The target, a DnaJ domain-containing protein from Alteromonadaceae, has the sequence: MSLYNDPVLTEALHTLQAEFSNGISEYSLIKLLQQPPWYVFDKVDLADPLVMFRCHFVLFNALYQLSDEWREQGIGELDIHTLKITMLPVTRHGAGLTEHDSLKAYYLNWDNFTTTTSSDVDALLNDFWQRITSVSIVEGDVQKARGVMGFGADDNISLLTVKKRYRKLLQRHHPDKGGSNADAQKISHAYRVLCNTLG

The starting design, an 82-residue minibinder, has the sequence: MKEIEELAKELEKVLDEFEEEVMKFLEKIYEILENRGDDDEEKEEELEELFLEMFLDAIFYTLKIKMIMKEIKELEKKEEKQ

Predicted starting complex, target first:
């Protein structure tokens, strides 16, 4: 069976056109697609990172194709983002090229689907977790941790100490060391980091 | 060059959006864990859904950042070969 141009997915997205007017998150859209009458992505384990990547890729491939179709029809074009997929009015584009978008090219190229391995997805998630370490020490996290723990503005809490602790905990949950339960470990790590700032 | 400068501005914008999203996920994790009305099973279900949303964001932002950085590197190599 071809993985390309799934007619059930394409039909579902056409039928769900109204959902894009106010915008819908990718996760909410996946939940709608899993329900009757479509049952798309309904018999897969989304907790498996490679499975989630593949579902994500298939959906975004279809959304980019649909956006091009709707733009050509004058209906609209999609602003495609995991947080919110929104129908926008058709913009005018010069003849030939629509826009330079490396993400669009990535998702329209099925080689990126077929050659991505489980370890490739784990590497993407590892990059995300490393960036969480950098962001979790940002001023907003410190202020929230201070407020929850009852620290005033004059209390001596070292940002370097908090950051060092976060990085140490995240390194313990690195995909290279654990592998099989990476998602649960990442949630447990975030929980432990927040409890440490509270505690 | 102007093209590299535009990509760097786009990268900065994407990194700022990513930071905001990470902060929102951390806040949601905290709210779920501190919710006195929910039992442990309800908290696990809420965390699982939030985790799946975080996976989608992790894939998207990581790919977007890597592609912008790749484009910048390719443009820098072009300038060196001139």

The site is a largely helical surface of the target, combining aromatic and aliphatic residues such as Tyr27, Met52, Leu103 and Phe128 with a more polar stretch at His81 and Thr82. The binder's second helix makes most of the contacts, and its first helix lies against the region around target Phe128 and Ile132. All structures and changes in binding described here come from computation, not measurement. Each mutant carries one change to the parent sequence, meaning the best design at that point.

## Mutant E53N

For the E53N variant, binding to the target probably deteriorates. Asparagine, like glutamate, rests against target Tyr27 from the second helix, but the binder shifts and loses contacts with target Leu46, His56 and Arg131. The shorter side chain may meet the ring only at some cost to the fit elsewhere.

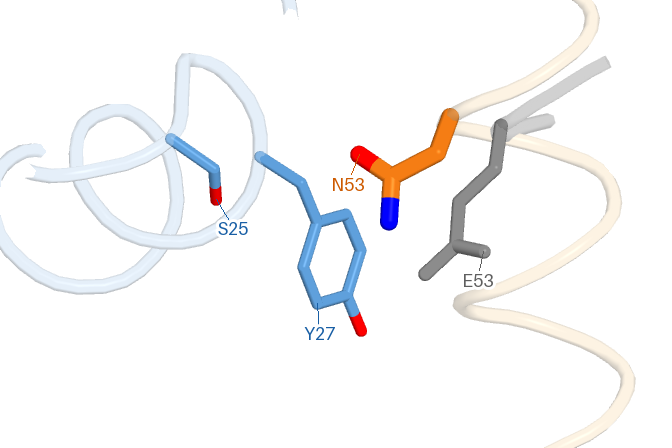
E53N beside target Ser25 and Tyr27, with the old side chain in gray, the new one in orange and target residues in blue. The close-ups each come from a single predicted structure, whose polar contacts are dashed; a bond that most other predictions lack is treated as absent in the text.

## Mutant E49Y

Judged against the parent sequence, the E49Y variant's predicted hold on the target is looser. Position 49, one helical turn away, also touches target Tyr27, and the bulkier tyrosine finds no further partner. The binder moves, with its Leu52 leaving target Leu46, Ile59 leaving His56 and Met67 leaving Leu103.

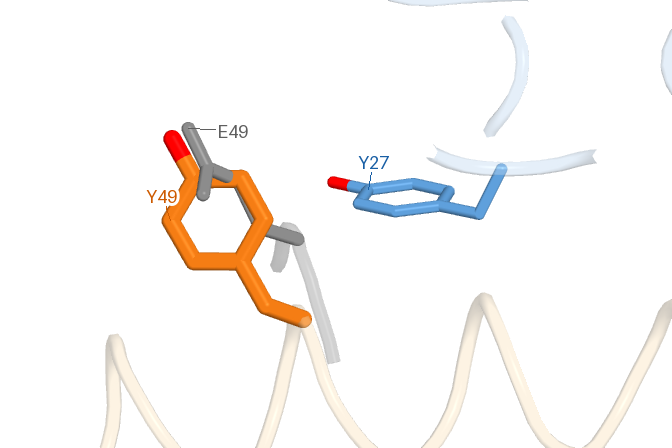
E49Y shown with target Tyr27.

## Mutant F60N

The modelled interface after F60N is plausibly less stable. Binder Phe60, in the middle of the second helix, lies among the target's Phe60, His81, Thr82 and Leu103, whereas asparagine reaches only Thr82. A small amide presumably cannot fill the ring's place. Binder Thr62 gains a hydrogen bond to the backbone of target Leu124, but Glu71 loses its bond to target Ser102.

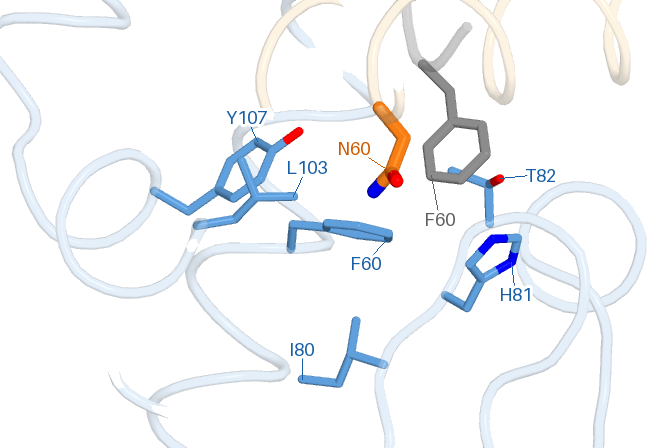
F60N among target Phe60, His81, Thr82 and Leu103.

## Mutant M23Y

Against the target, M23Y is expected to leave the binder essentially unchanged. Met23, on the first helix, only grazes target Val135, and tyrosine makes no lasting contact, so little seems to be at stake. The parent sequence keeps methionine.

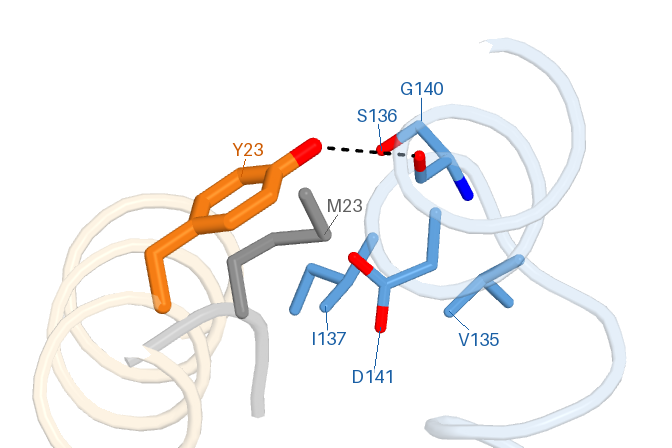
M23Y near target Val135, Ser136 and Ile137.

## Mutant K64I

Predicted affinity following K64I decreases relative to the parent sequence. Both side chains lie against target Leu103, but with isoleucine the binder shifts, parting its Leu56 from target His56 and its Met67 from target Ser102. Lysine's flexible chain may suit this spot better than a branched one, although the contacts do not establish why.

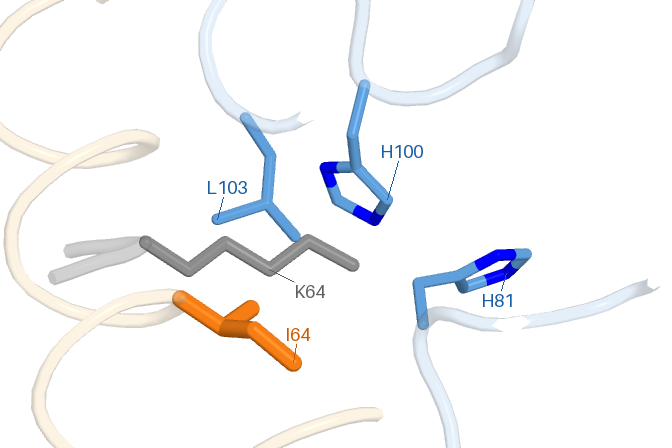
K64I with target His81, His100 and Leu103.

## Mutant E21M

With E21M, binding to the target probably improves. Glu21, on the first helix, sits against target Leu83, while methionine turns to target Phe128. A flexible nonpolar chain is a likelier partner for these hydrophobic residues than a carboxylate. As the binder resettles, its Glu49 gains a hydrogen bond to target Tyr27, and its Leu52 and Leu56 reach target Ala47 and Ile30, respectively. This mutant becomes the parent sequence.

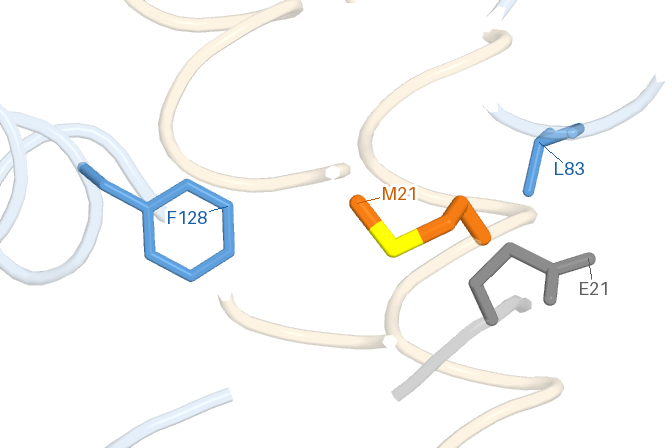
E21M with target Leu83 and Phe128.

## Mutant E53Y

The E53Y variant is predicted to hold the target more loosely than the new parent sequence. Tyrosine retains glutamate's contact with target Tyr27, but the binder is displaced, touching target Val121 and Leu83 while its Leu56 loses target Ile30. The ring may be too bulky to leave the neighbouring packing intact.

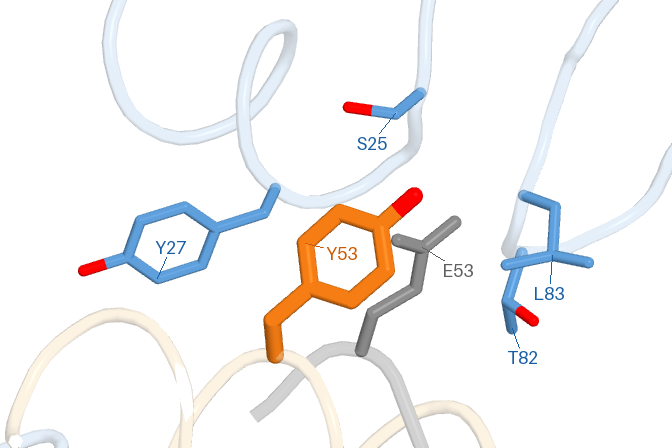
E53Y with target Ser25, Tyr27, Thr82 and Leu83.

## Mutant E17D

After E17D, the computed interface is plausibly less stable. Glu17, on the first helix, just reaches target His81; aspartate has no persistent partner, and the binder shifts. Since the charge is conserved, the loss of reach or aspartate's lower helix propensity may be responsible.

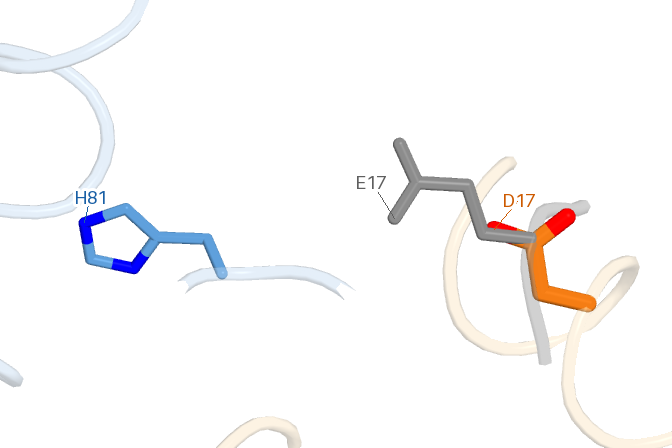
E17D shown with target His81.

## Mutant L63W

L63W makes for a far worse binder in the prediction. Leu63, on the second helix, fits against target Tyr106 and Leu124. With tryptophan the binder cannot be placed reliably, so no new contacts can be described. The indole is probably too large for the space that leucine occupies.

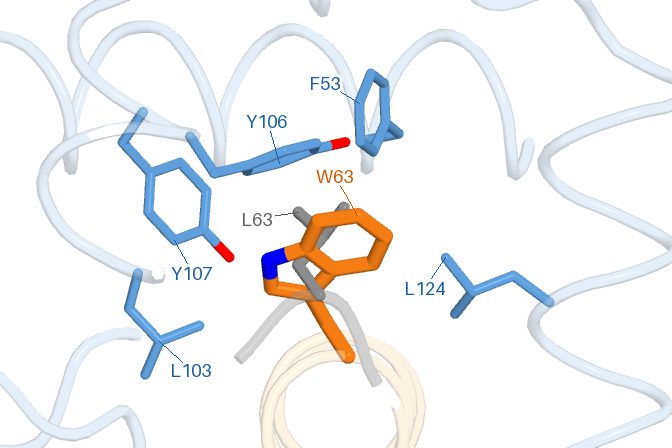
L63W among target Phe53, Leu103, Tyr106 and Leu124.

## Mutant E53W

Computed affinity falls sharply following E53W. Tryptophan extends beyond glutamate's partner, target Tyr27, to Ile30 and Met52. The binder is repositioned, however, and its Leu52 loses target Tyr27, Val22 loses Ile132 and Met54 loses Phe128. A large ring here appears to gain local contacts at the expense of both helices' seating.

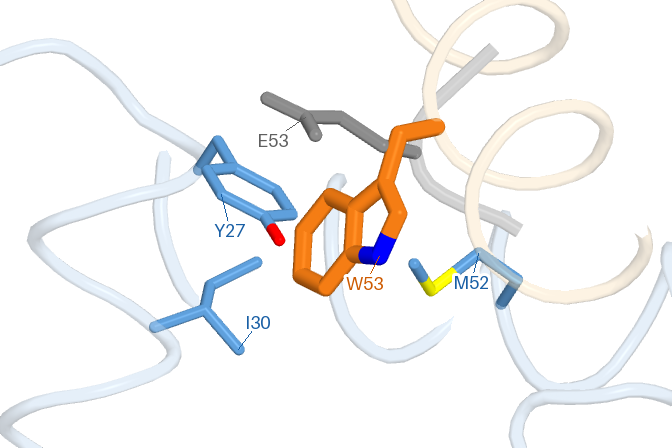
E53W with target Tyr27, Ile30 and Met52, the old binder being laid onto the new pose.

## Mutant L33V

For the L33V variant, binding probably persists much as before. Neither leucine nor valine at this first-helix position touches the target consistently, and a new contact between binder Glu19 and target Val135 brings no evident benefit. Leucine is retained.

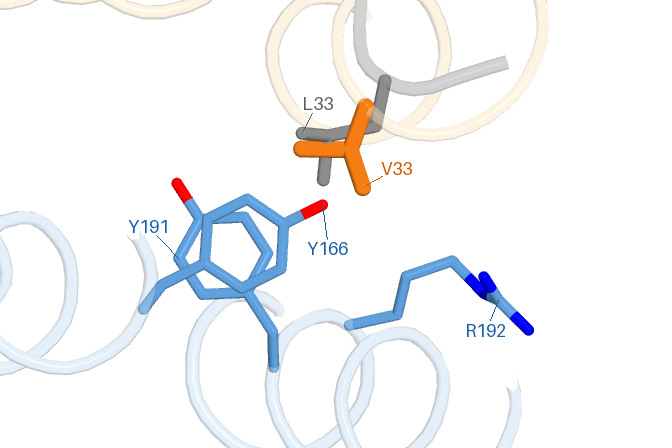
L33V with target Tyr166, Tyr191 and Arg192.

## Mutant E49I

Compared with the parent sequence, the E49I variant has a looser modelled hold on the target. Binder Glu49 now forms a hydrogen bond with target Tyr27 and a salt bridge with target Lys31. Isoleucine still touches the ring but can make neither polar interaction, which likely contributes to the decline. The shifted binder picks up contacts with target Val121, Thr82 and Leu83 and gives up Ala47 and Ile30.

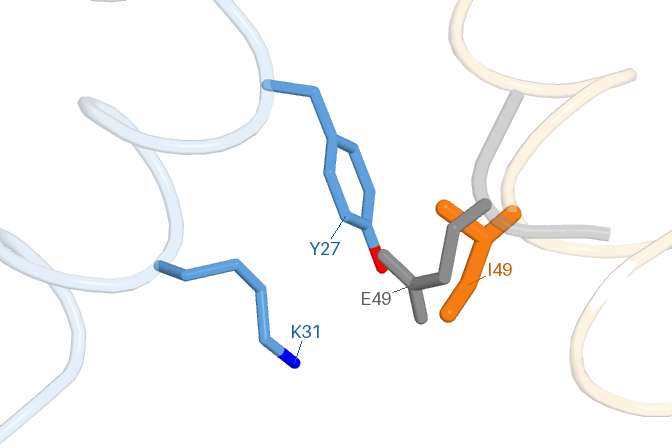
E49I with target Tyr27 and Lys31.

## Mutant F60E

The predicted interface after F60E is plausibly less stable. Glutamate forms hydrogen bonds to target His81 and Thr82, including the Thr82 backbone, but abandons the ring's contacts with target Phe60 and Leu103. The binder also moves and loses its hydrogen bond to target Tyr27. Polar bonds apparently do not repay the lost aromatic packing.

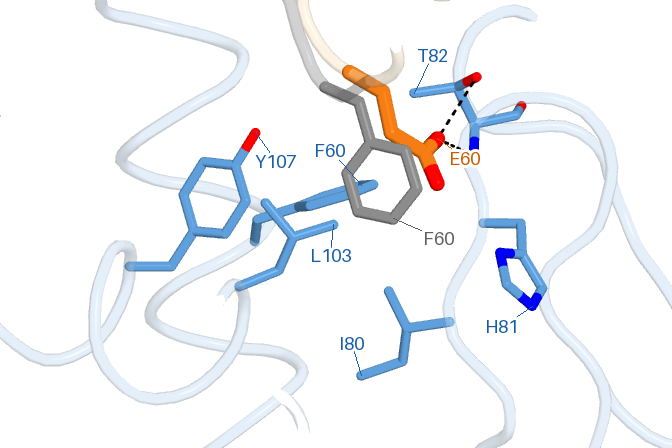
F60E among target Phe60, His81, Thr82 and Leu103.

## Mutant E19L

E19L makes for a binder of about the same predicted strength. In the parent sequence, Glu19 on the first helix has no stable contact with the target, and leucine acquires none. The binder shifts and its Leu52 leaves target Ala47, with little apparent consequence. The change is not kept.

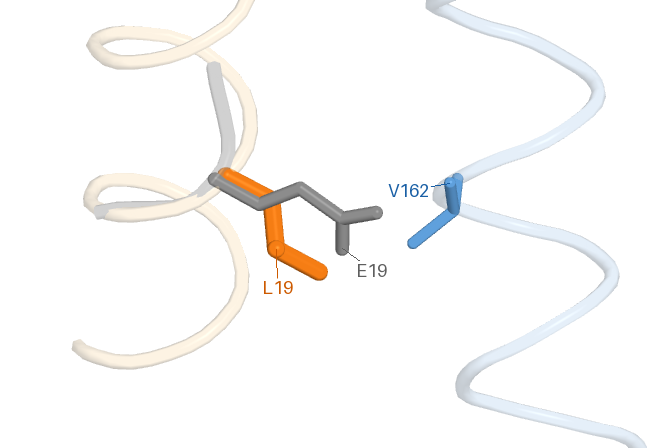
E19L with target Val162, the old binder being laid onto the new pose.

## Mutant F60L

Following F60L, expected affinity for the target decreases. Leucine preserves the contacts with target Phe60 and His81 but not those with Thr82 and Leu103, and the binder's hydrogen bonds from Glu49 to target Tyr27 and from Asp57 to target Thr82 disappear. Taken with asparagine and glutamate, this suggests that the position needs the breadth of a ring as well as hydrophobicity.

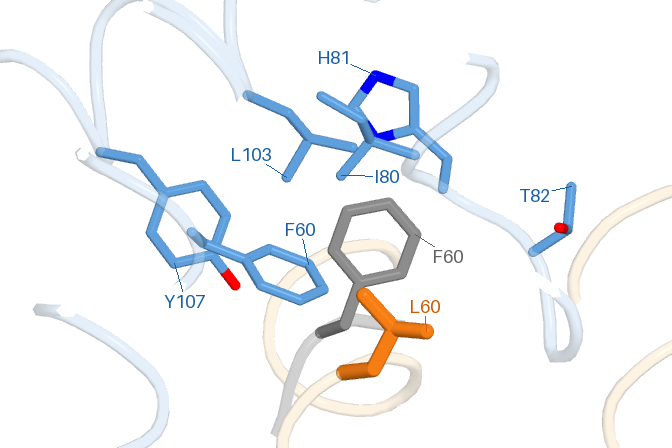
F60L among target Phe60, His81, Thr82 and Leu103.

## Mutant F55L

For the F55L variant, binding to the target probably improves. In the parent sequence, Phe55 on the second helix touches only target Met52, whereas leucine nestles among Pro49, Met52 and Leu125. The smaller side chain may let the helix seat more closely: binder Asp57 and Tyr61 now lie against target Thr82, and binder Phe60 reaches target His56, although Met54 leaves target Phe128. F55L joins E21M in the parent sequence.

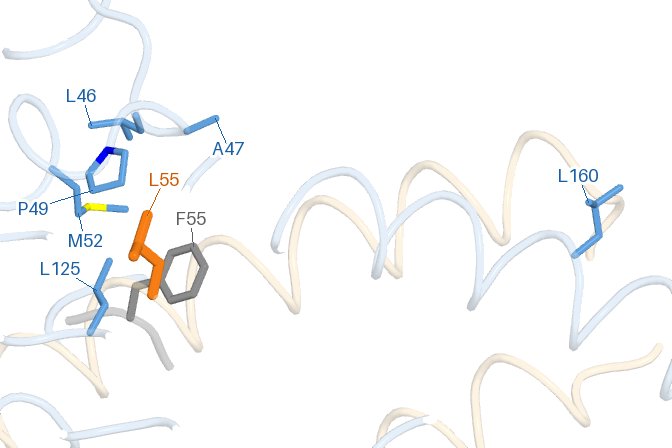
F55L among target Leu46, Pro49, Met52 and Leu125.

## Mutant E53Q

The E53Q variant's predicted hold is neither firmer nor looser than that of the parent sequence. Glutamine lies against target Tyr27 as glutamate does. A small difference in outcome could be masked by offsetting effects, since the shift separates the like charges of binder Glu10 and target Glu99 but removes binder Asp57's packing against target Thr82. Given the poorer results with asparagine, tyrosine and tryptophan, length and shape seem to matter more here than charge. Glutamate is retained.

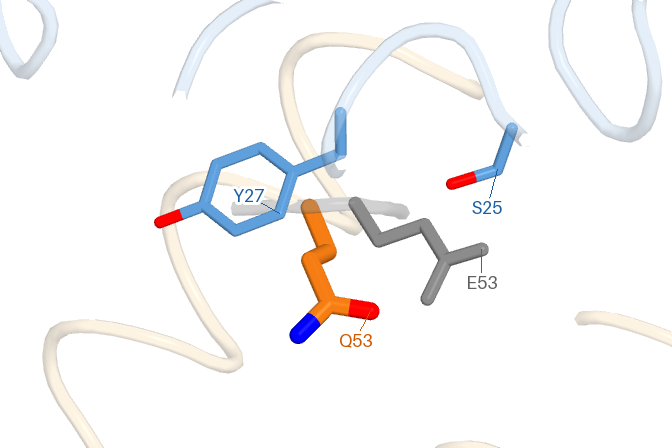
E53Q beside target Ser25 and Tyr27.

## The resulting design

The best design combines E21M and F55L and is predicted to bind far better than the starting design, with a confidently modelled interface. Its sequence is: MKEIEELAKELEKVLDEFEEMVMKFLEKIYEILENRGDDDEEKEEELEELFLEMLLDAIFYTLKIKMIMKEIKELEKKEEKQ

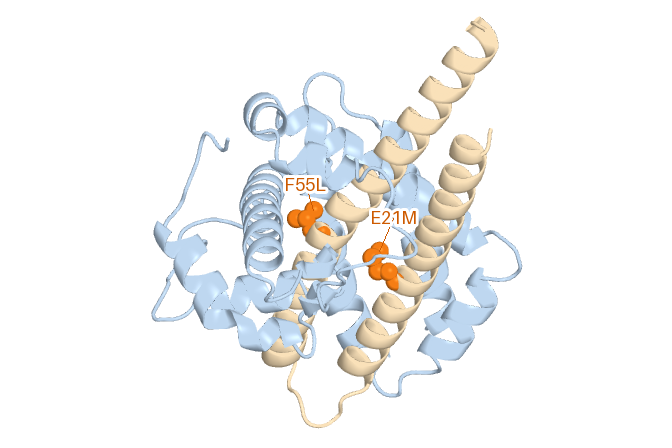
The whole final complex, with the target in pale blue, the binder in pale orange and the side chains changed by E21M and F55L as orange spheres.

The predictions favor a binder whose second helix presents nonpolar side chains of closely matched size. Position 60 is best served by phenylalanine, which spans the target's His56, Phe60, His81, Thr82 and Leu103. Leucine suits position 55, against target Pro49, Met52 and Leu125, and position 63, against target Tyr106 and Leu124. Binder Leu52, Leu56 and Ile59 extend this surface, although they are not varied here. On the first helix, methionine is preferred to glutamate at position 21, where it meets target Phe128.

Around this core, the models favor long polar side chains: glutamate at binder position 49 for target Tyr27 and Lys31, glutamate or glutamine at 53 along target Tyr27, glutamate at 17 for target His81, and lysine at 64 beside target Leu103. The changes tried at 19, 23 and 33 make little predicted difference. The computed outcomes argue against large rings at 49, 53 and 63, isoleucine at 49 and 64, shorter side chains at 17 and 53, and smaller or polar replacements for the ring at 60.